# Shaping a nanobody for a Bacteroidota phosphotransferase

The surface this nanobody covers is mostly loops, bordered by parts of helices and a short stretch of strand. It belongs to a phosphotransferase enzyme family protein from Bacteroidota, of which the sequence here may be one domain.

Target: MKSIFPATYSTLCPIALSELIAEKYGLKNVQCKLLVRGVGDTYRVESEEDRFILRIYRSSHRSLDHIKEEVRLLQALKDAHVSVSYPITTLSGKPILKLEAIEGERYAVLFSFVKGRVIRVMNDNQFRALGNEM

Starting nanobody: QVQLVESGGGLVQPRGSLRLSCAASGFTSGINRMSWYRQAPGKEREMVSTIVLSTSKTNYSDSVKGRFTISRDNAKNTVYLHMNSLKPEDTAVYYCNAFYRQLFPWGQGTQVTVSS

Predicted structure:
């Protein structure tokens, strides 16, 4: 078998993501399409009845603790009736999905779709500012 | 408007059984899935069980596998949680939750107390 050259970052296969998301979230006829590459990769997710946004984080740019705080904040904003893309849970009730990519562990969050601009995800500065206000 | 109403909670002895019901109303299209969560005093709300309504695929937390069964009424938007072999650590408020049109409505909760 040929050796595989190491990678620091990979763009995950949309077909494989479609199958994984369908399985982990209980969705039908899932199709993922890469939209934006940045601090994390953003995919548009189409299913039979709904649309979503999938964010695949780069481990070098976001720790699990930072992702957890982002998820907590977005859920709190949703509970306060702020119009944001909020986290969708897996069938096991978890808002953060762990993946094993060729470069190591990656985390993913499936978000509700907010019409208009495709991405409404807080950057690090916005996240830290809200956390400081408490 | 959409509503989830839980019922069937109460006081039960250890190793006893209880059936919870969650009736969904005001939904204009199909619900993707329905779930049971529970929250004990001083603890975070945790998933107990989920059923995907289109496929009847089920999922259970490790703490309830083999003791609890989630099921649905084929004629209604109603799901049940059949709880067997109840333990004191199952004491909690049990909440029904649905995934519907990118919304996650919650019911008001029903108290389950397991004590001798």
């Amino acid at each position: 078998m040929k050796s595989i050259f190491p990678a620091t970052y990979s763009t995950l296969c949309p077909i494989a993501l479609s199958e994984l998301i369908a399985e982990k979230y209980g969705l039908k006829n899932v199709q993922c399409k890469l939209l934006v590459r940045g601090v994390g990769d953003t995919y548009r997710v189409e299913s039979e009845e709904d649309r979503f946004i999938l964010r695949i984080y780069r481990s070098s740019h976001r720790s699990l603790d930072h992702i957890k705080e982002e998820v907590r904040l977005l859920q709190a904003l949703k509970d306060a009736h702020v119009s944001v893309s909020y986290p969708i849970t897996t069938l096991s009730g978890k808002p953060i999905l762990k993946l094993e990519a060729i470069e190591g562990e990656r985390y993913a969050v499936l978000f509700s779709f907010v019409k208009g601009r495709v991405i409404r995800v807080m950057n690090d500065n916005q996240f830290r500012a809200l956390g400081n206000e408490m | 408007q959409v509503q989830l109403v839980e019922s069937g909670g109460g006081l039960v002895q250890p190793r006893g059984s209880l059936r919870l019901s969650c009736a969904a109303s005001g939904f204009t299209s199909g619900i993707n899935r329905m779930s049971w969560y529970r929250q004990a005093p001083g603890k975070e709300r945790e998933m107990v069980s989920t059923i995907v309504l289109s496929t009847s695929k089920t999922n259970y937390s490790d703490s309830v596998k083999g003791r609890f069964t989630i099921s649905r009424d084929n004629a209604k938007n109603t799901v049940y949680l059949h709880m067997n072999s109840l333990k004191p650590e199952d004491t909690a408020v049990y909440y029904c939750n649905a995934f519907y049109r990118q919304l996650f409505p919650w019911g008001q909760g029903t108290q389950v107390t397991v004590s001798s």

All structures and binding outcomes here come from computation, and none has been measured. Numbering runs sequentially along each chain, without an antibody scheme. Each round makes swaps in the binder and compares the result with the working design, the best so far.

## Round 1: T50Y

Binder T50, in CDR2, hydrogen-bonds to the backbone of target L91. When T50Y is modeled, the complex is strongly destabilized, and the starting design stays. No reliable pose emerges. Tyrosine is probably too long to stand in for threonine so near the target backbone.

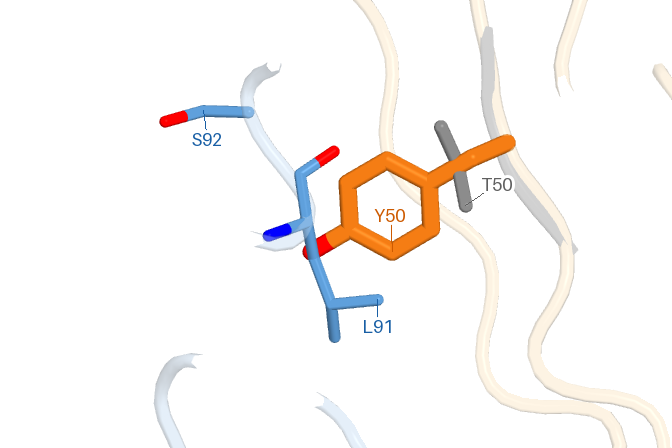
T50Y laid onto the earlier pose by target L91 and S92, with the old side chain gray, the new one orange and target residues blue. Throughout, dashed lines are the polar contacts of just the one model drawn; the description keeps to bonds found in a majority of the models.

## Round 2: N32R/R33G

In CDR1, N32 hydrogen-bonds to the backbone of target G26. Binder R33 bonds to the backbones of target Y25 and T89 and to the T89 side chain, and rests against L91. With N32R/R33G, the binder is predicted to bind far worse, so the pair is dropped. The model cannot place it confidently. Glycine removes a whole hydrogen-bond network, a plausible cause, though two positions change at once.

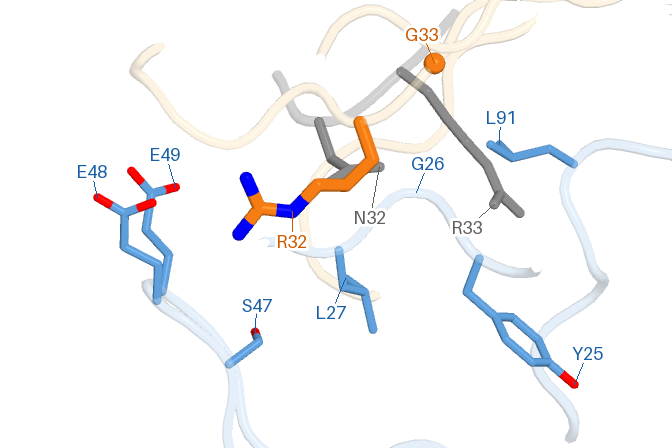
N32R/R33G near target Y25, G26, E48 and L91.

## Round 3: N32R/K57R

Binder N32 again starts on the target G26 backbone, while K57 in CDR2 lies against target L91. N32R/K57R is predicted to favor binding and becomes the working design.

R32 forms a salt bridge with target D50, bonds to S47 and touches L27. Binder R57 keeps target L91 and adds a bond to the E23 backbone. Binder R101 also pairs with target D50, and binder F99 reaches target L27. Arginine's reach and charge seem suited to this acidic edge, although neither swap is isolated. Since R32 is tolerated here, R33G looks like the trouble in round 2.

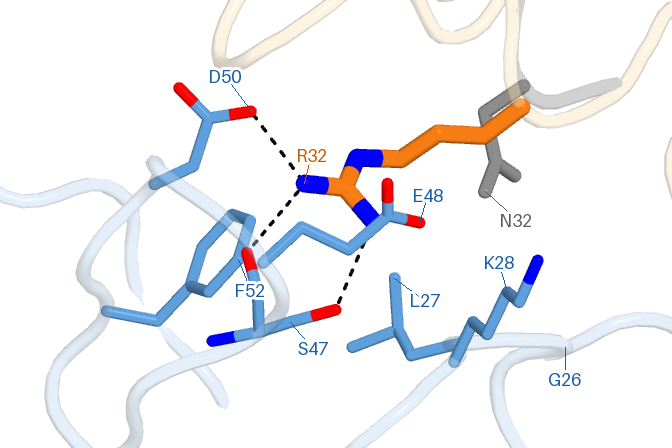
N32R among target L27, S47, E48 and D50.

## Round 4: V52T/F104G

V52 in CDR2 touches target G26 and L91, and F104 in CDR3 covers target Y86 and I88. V52T/F104G is expected to weaken binding sharply and is discarded. No dependable pose remains. Threonine makes a nonpolar contact more polar and glycine removes a side chain, so either could be responsible.

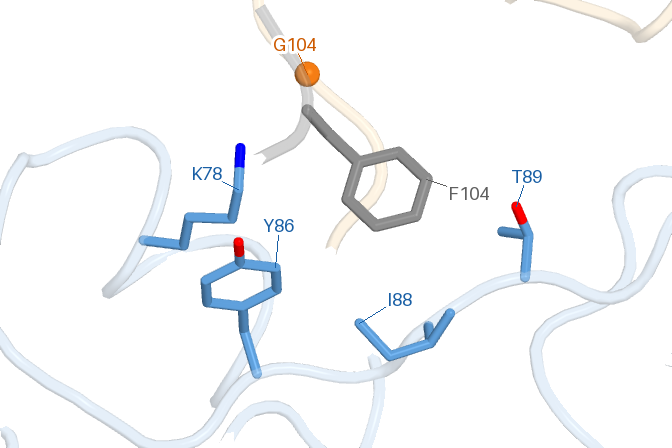
F104G laid onto the earlier pose near target Y86, I88 and T89.

## Round 5: R33Y/F104R

Binder R33 links target Y25 and T89, while binder F104 sits on target Y86 and I88. When R33Y/F104R is modeled, the complex is greatly destabilized, leaving the working design unchanged. The binder's placement is uncertain. Tyrosine probably cannot reproduce arginine's several hydrogen bonds, and the new charge at 104 may also contribute.

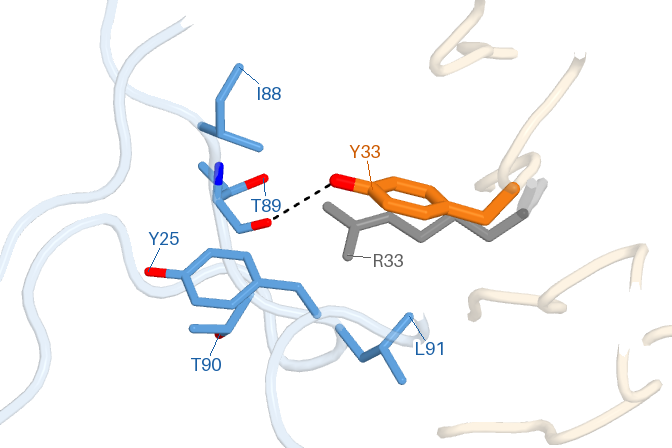
R33Y beside target Y25, T89 and L91.

## Round 6: R33D/L103R

Binder R33 holds the same network, and L103 in CDR3 only grazes target Y86. If R33D/L103R is made, predicted binding is far worse, and the pair is set aside. There is no trustworthy pose to inspect. Aspartate is short and cannot donate hydrogen bonds to backbone carbonyls, which may explain the loss, but L103R is not tested alone.

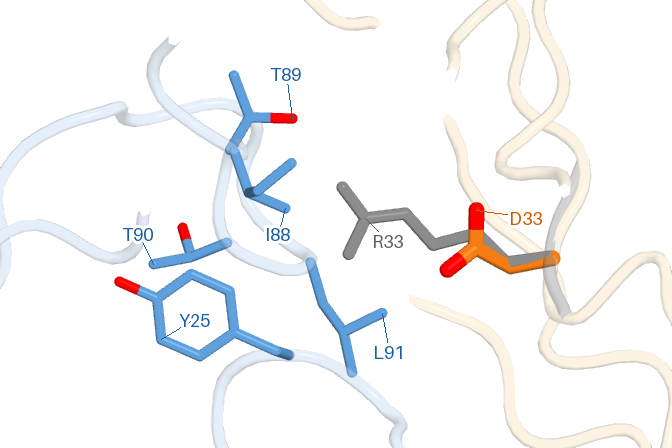
R33D laid onto the earlier pose near target Y25, T89 and L91.

## Round 7: R101N/Q102S

In CDR3, R101 forms a salt bridge with target D50. Binder Q102 bonds to the backbones of target R51 and F113 and, through its own backbone, to Y86. R101N/Q102S disfavors binding in the model and is not kept.

N101 scarcely reaches target D50, while binder S102 bonds to target D50 and Y86 but loses R51 and F113. Binder R32 also lets go of target L27 and S47. Removing a positive charge beside the acidic patch is one likely cost.

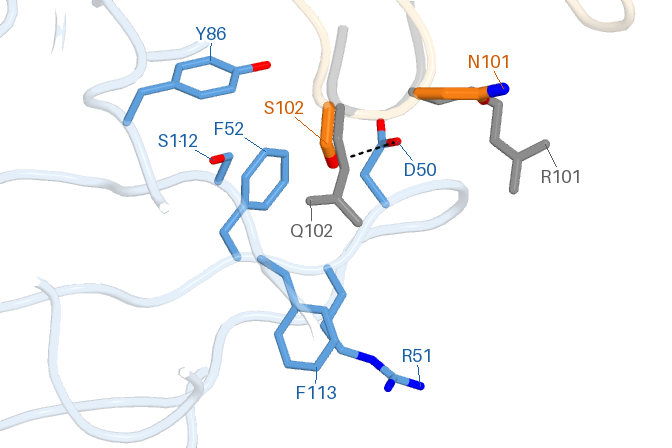
R101N/Q102S near target D50, R51, Y86 and F113.

## Round 8: R32L/N59K

Binder R32 engages target L27, S47 and D50, and N59 in CDR2 touches target L91. R32L/N59K is expected to leave binding about as is, so the working design stands.

L32 touches only target E49, and K59 lies against target L91 and S92. Binder R101 loses its salt bridge, and binder F99 its contact with target L27. The contacts do not explain why these losses cost so little, but arginine at 32 appears dispensable in this pairing.

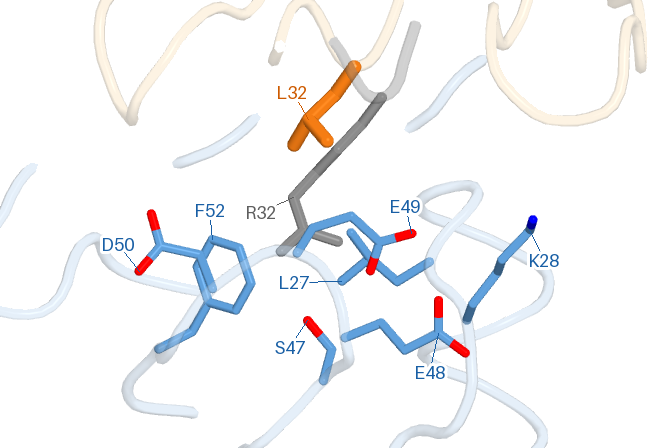
R32L near target L27, E49 and D50.

## Round 9: N59L/Q102Y

Binder N59 rests on target L91, while binder Q102 bonds to target R51, Y86 and F113. When N59L/Q102Y is modeled, the complex is heavily destabilized, and neither swap is retained. The model settles on no clear pose. A tyrosine ring may crowd the target backbone around binder position 102, though N59L could share the blame.

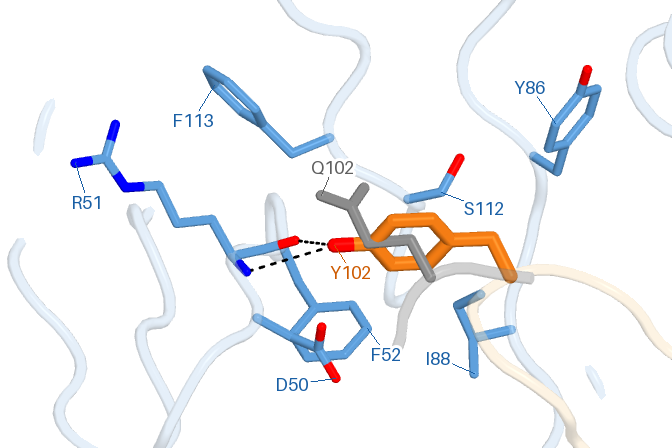
Q102Y among target R51, F52, Y86 and F113.

## Round 10: R33I/F104W

Binder R33 bonds to target Y25 and T89, and binder F104 contacts target Y86 and I88. With R33I/F104W, the binder is predicted to bind much worse, so the working design stays. No convincing pose is found. Isoleucine's side chain cannot hydrogen-bond and tryptophan adds bulk, and either might disrupt the fit.

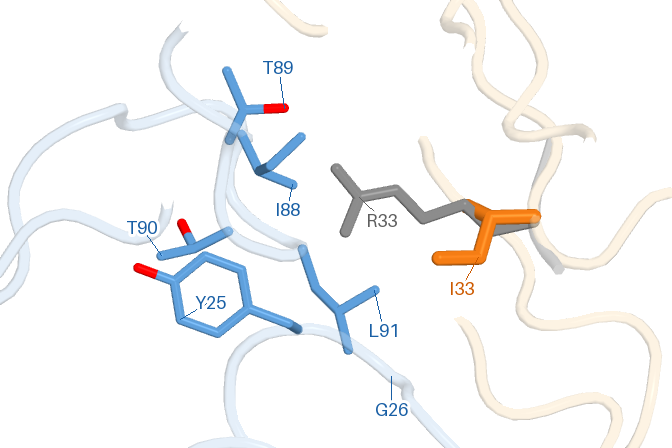
R33I laid onto the earlier pose beside target Y25, T89 and L91.

## Round 11: F104Q

The ring of binder F104 lies on target Y86 and I88. F104Q favors binding in the model and joins the working design.

Q104 still touches target I88 and now hydrogen-bonds to both the backbone and side chain of T89. Binder Q102 gains contact with target F52 but loses its bond to R51. This lone swap earns the credit, probably because glutamine keeps some packing while satisfying polar groups that phenylalanine cannot.

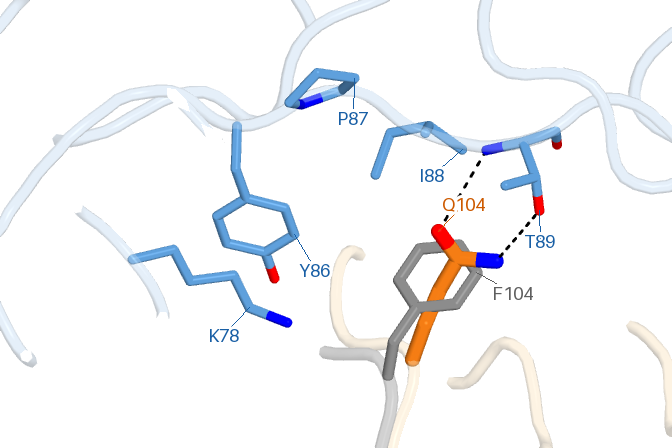
F104Q beside target Y86, I88 and T89.

## Round 12: R33H/S54Y

Binder R33 spans target Y25, T89 and L91, while S54 in CDR2 just brushes target K28. R33H/S54Y is expected to weaken binding and is left behind.

H33 keeps the bond to target Y25 and the contact with L91, but loses T89. Binder Y54 settles against target K28, and binder R32 loses a salt bridge with target E48. Histidine seems to do only part of arginine's job, which would explain a milder loss than with earlier swaps at 33.

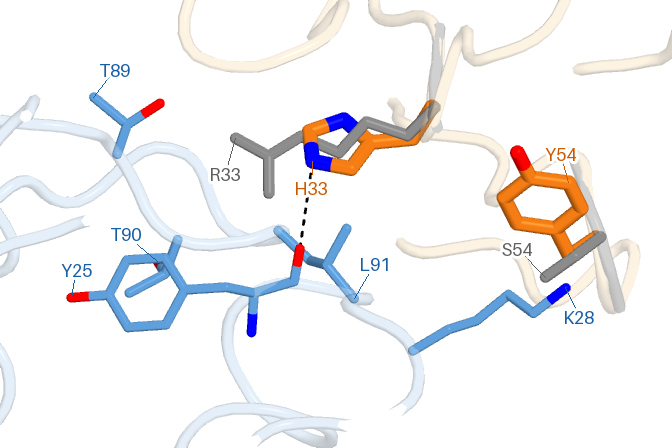
R33H/S54Y near target Y25, K28, T89 and L91.

## Round 13: L103Q

Binder L103 makes only glancing contact with target Y86. When L103Q is modeled, the complex is essentially unaffected, and leucine stays. Q103 touches target Y86 just as lightly, suggesting that this side chain contributes little here.

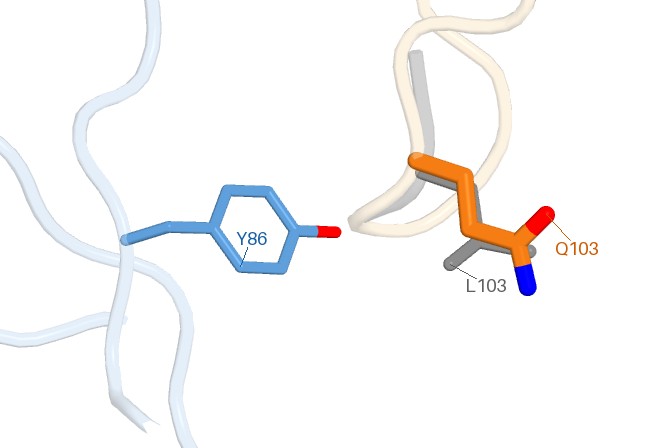
L103Q next to target Y86.

## Round 14: F99L/Q102S

F99 in CDR3 contacts target L27, F52 and I88. Binder Q102 touches target F52 and F113 and bonds to Y86 and F113. If F99L/Q102S is made, the binder is predicted to bind better, and both swaps are carried forward.

L99 keeps only target I88, while binder S102 bonds to the backbones of target R51 and F113 and touches F52. Binder Y37, in the framework, gains a bond to target T89, and binder V52 meets target G26. Binder R32 gains packing on target E48 but loses L27 and one bond to S47. Smaller side chains may let the binder seat more closely. Q102S also appeared in round 7, so its value may depend on its neighbors, or F99L may supply the gain.

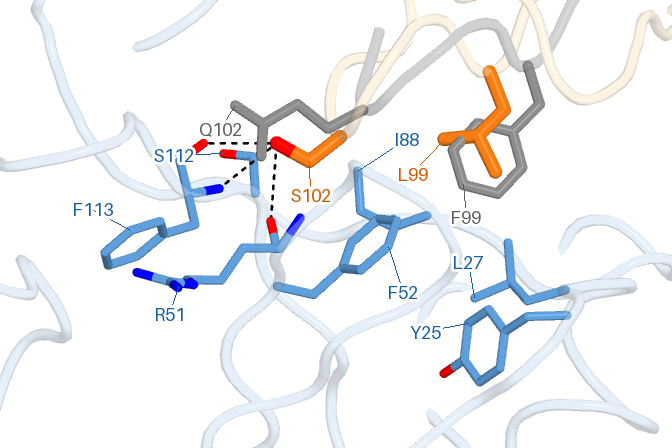
F99L/Q102S among target R51, F52, I88 and F113.

## Round 15: G30S/S56G

Neither G30 in CDR1 nor S56 in CDR2 touches the target consistently. G30S/S56G has a roughly neutral influence on predicted binding and is not adopted. The new residues also lack steady contacts, which probably explains the result, although binder S102 picks up target S112.

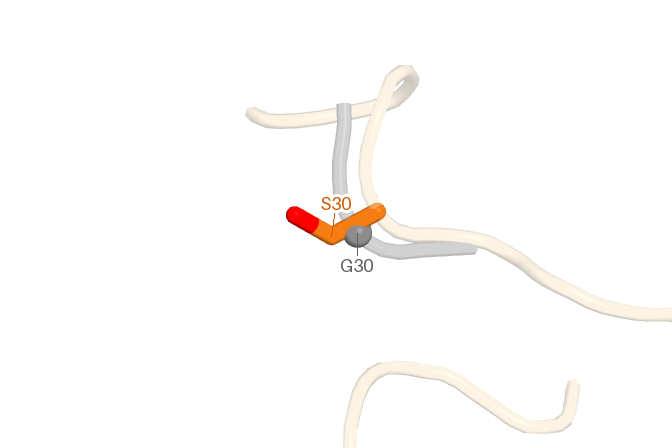
G30S, with no target residue close enough to draw.

## Round 16: R33E/L103F

Binder R33 bonds to target Y25 and T89, and binder L103 now rests on target Y86. R33E/L103F is expected to weaken binding severely and is rejected. The pose becomes unreliable. Glutamate reverses the charge and replaces hydrogen-bond donors with acceptors, a likely cause, though L103F may add to it.

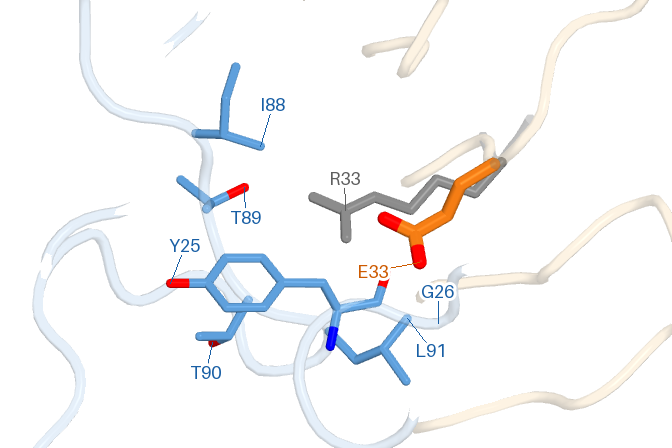
R33E laid onto the earlier pose near target Y25, T89 and L91.

## The final design

The best design comes from round 14 and carries N32R/K57R/F99L/Q102S/F104Q. It is predicted to bind far better than the start, with a confidently modeled interface.

Final nanobody: QVQLVESGGGLVQPRGSLRLSCAASGFTSGIRRMSWYRQAPGKEREMVSTIVLSTSRTNYSDSVKGRFTISRDNAKNTVYLHMNSLKPEDTAVYYCNALYRSLQPWGQGTQVTVSS

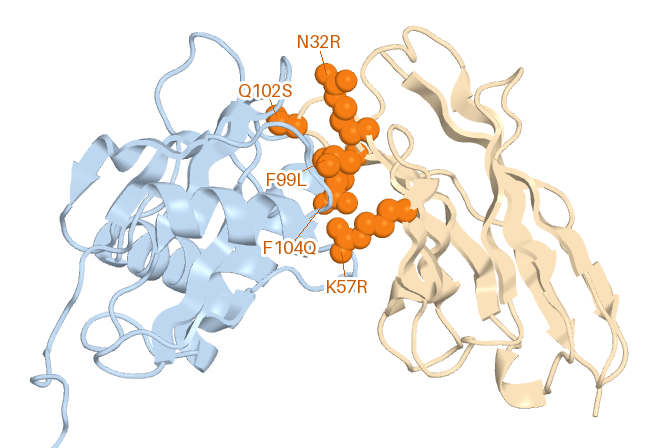
The final complex, with the target pale blue, the binder pale orange and side chains that differ from the start as orange spheres.

## What this target wants

The predictions favor hydrogen bonds to the target's exposed backbone, especially around T89 and L91. Binder R33 links target Y25 and T89, and every variant replacing it fares worse, though each carries a second swap. Binder Y37 and Q104 also bond to target T89, and glutamine at 104 is the one gain traced to a single swap. Small, polar binder T50 bonds to target L91, helped by N59, while binder M47 covers target S92 and G93.

At the edges, the favored design uses arginines: binder R32 faces target E48, E49 and D50, and binder R57 faces target E23. The charge at 32 appears negotiable, whereas R101 seems worth keeping. In CDR3, the models favor leucine at 99 against target I88 together with serine at 102 against the target R51 and F113 backbones.

The predictions argue against replacing binder R33 or putting tyrosine at 50. With less certainty, they also disfavor tyrosine at 102 and glycine, arginine or tryptophan at 104. The swaps tried at binder positions 30 and 56, and glutamine at 103, offer no clear predicted gain.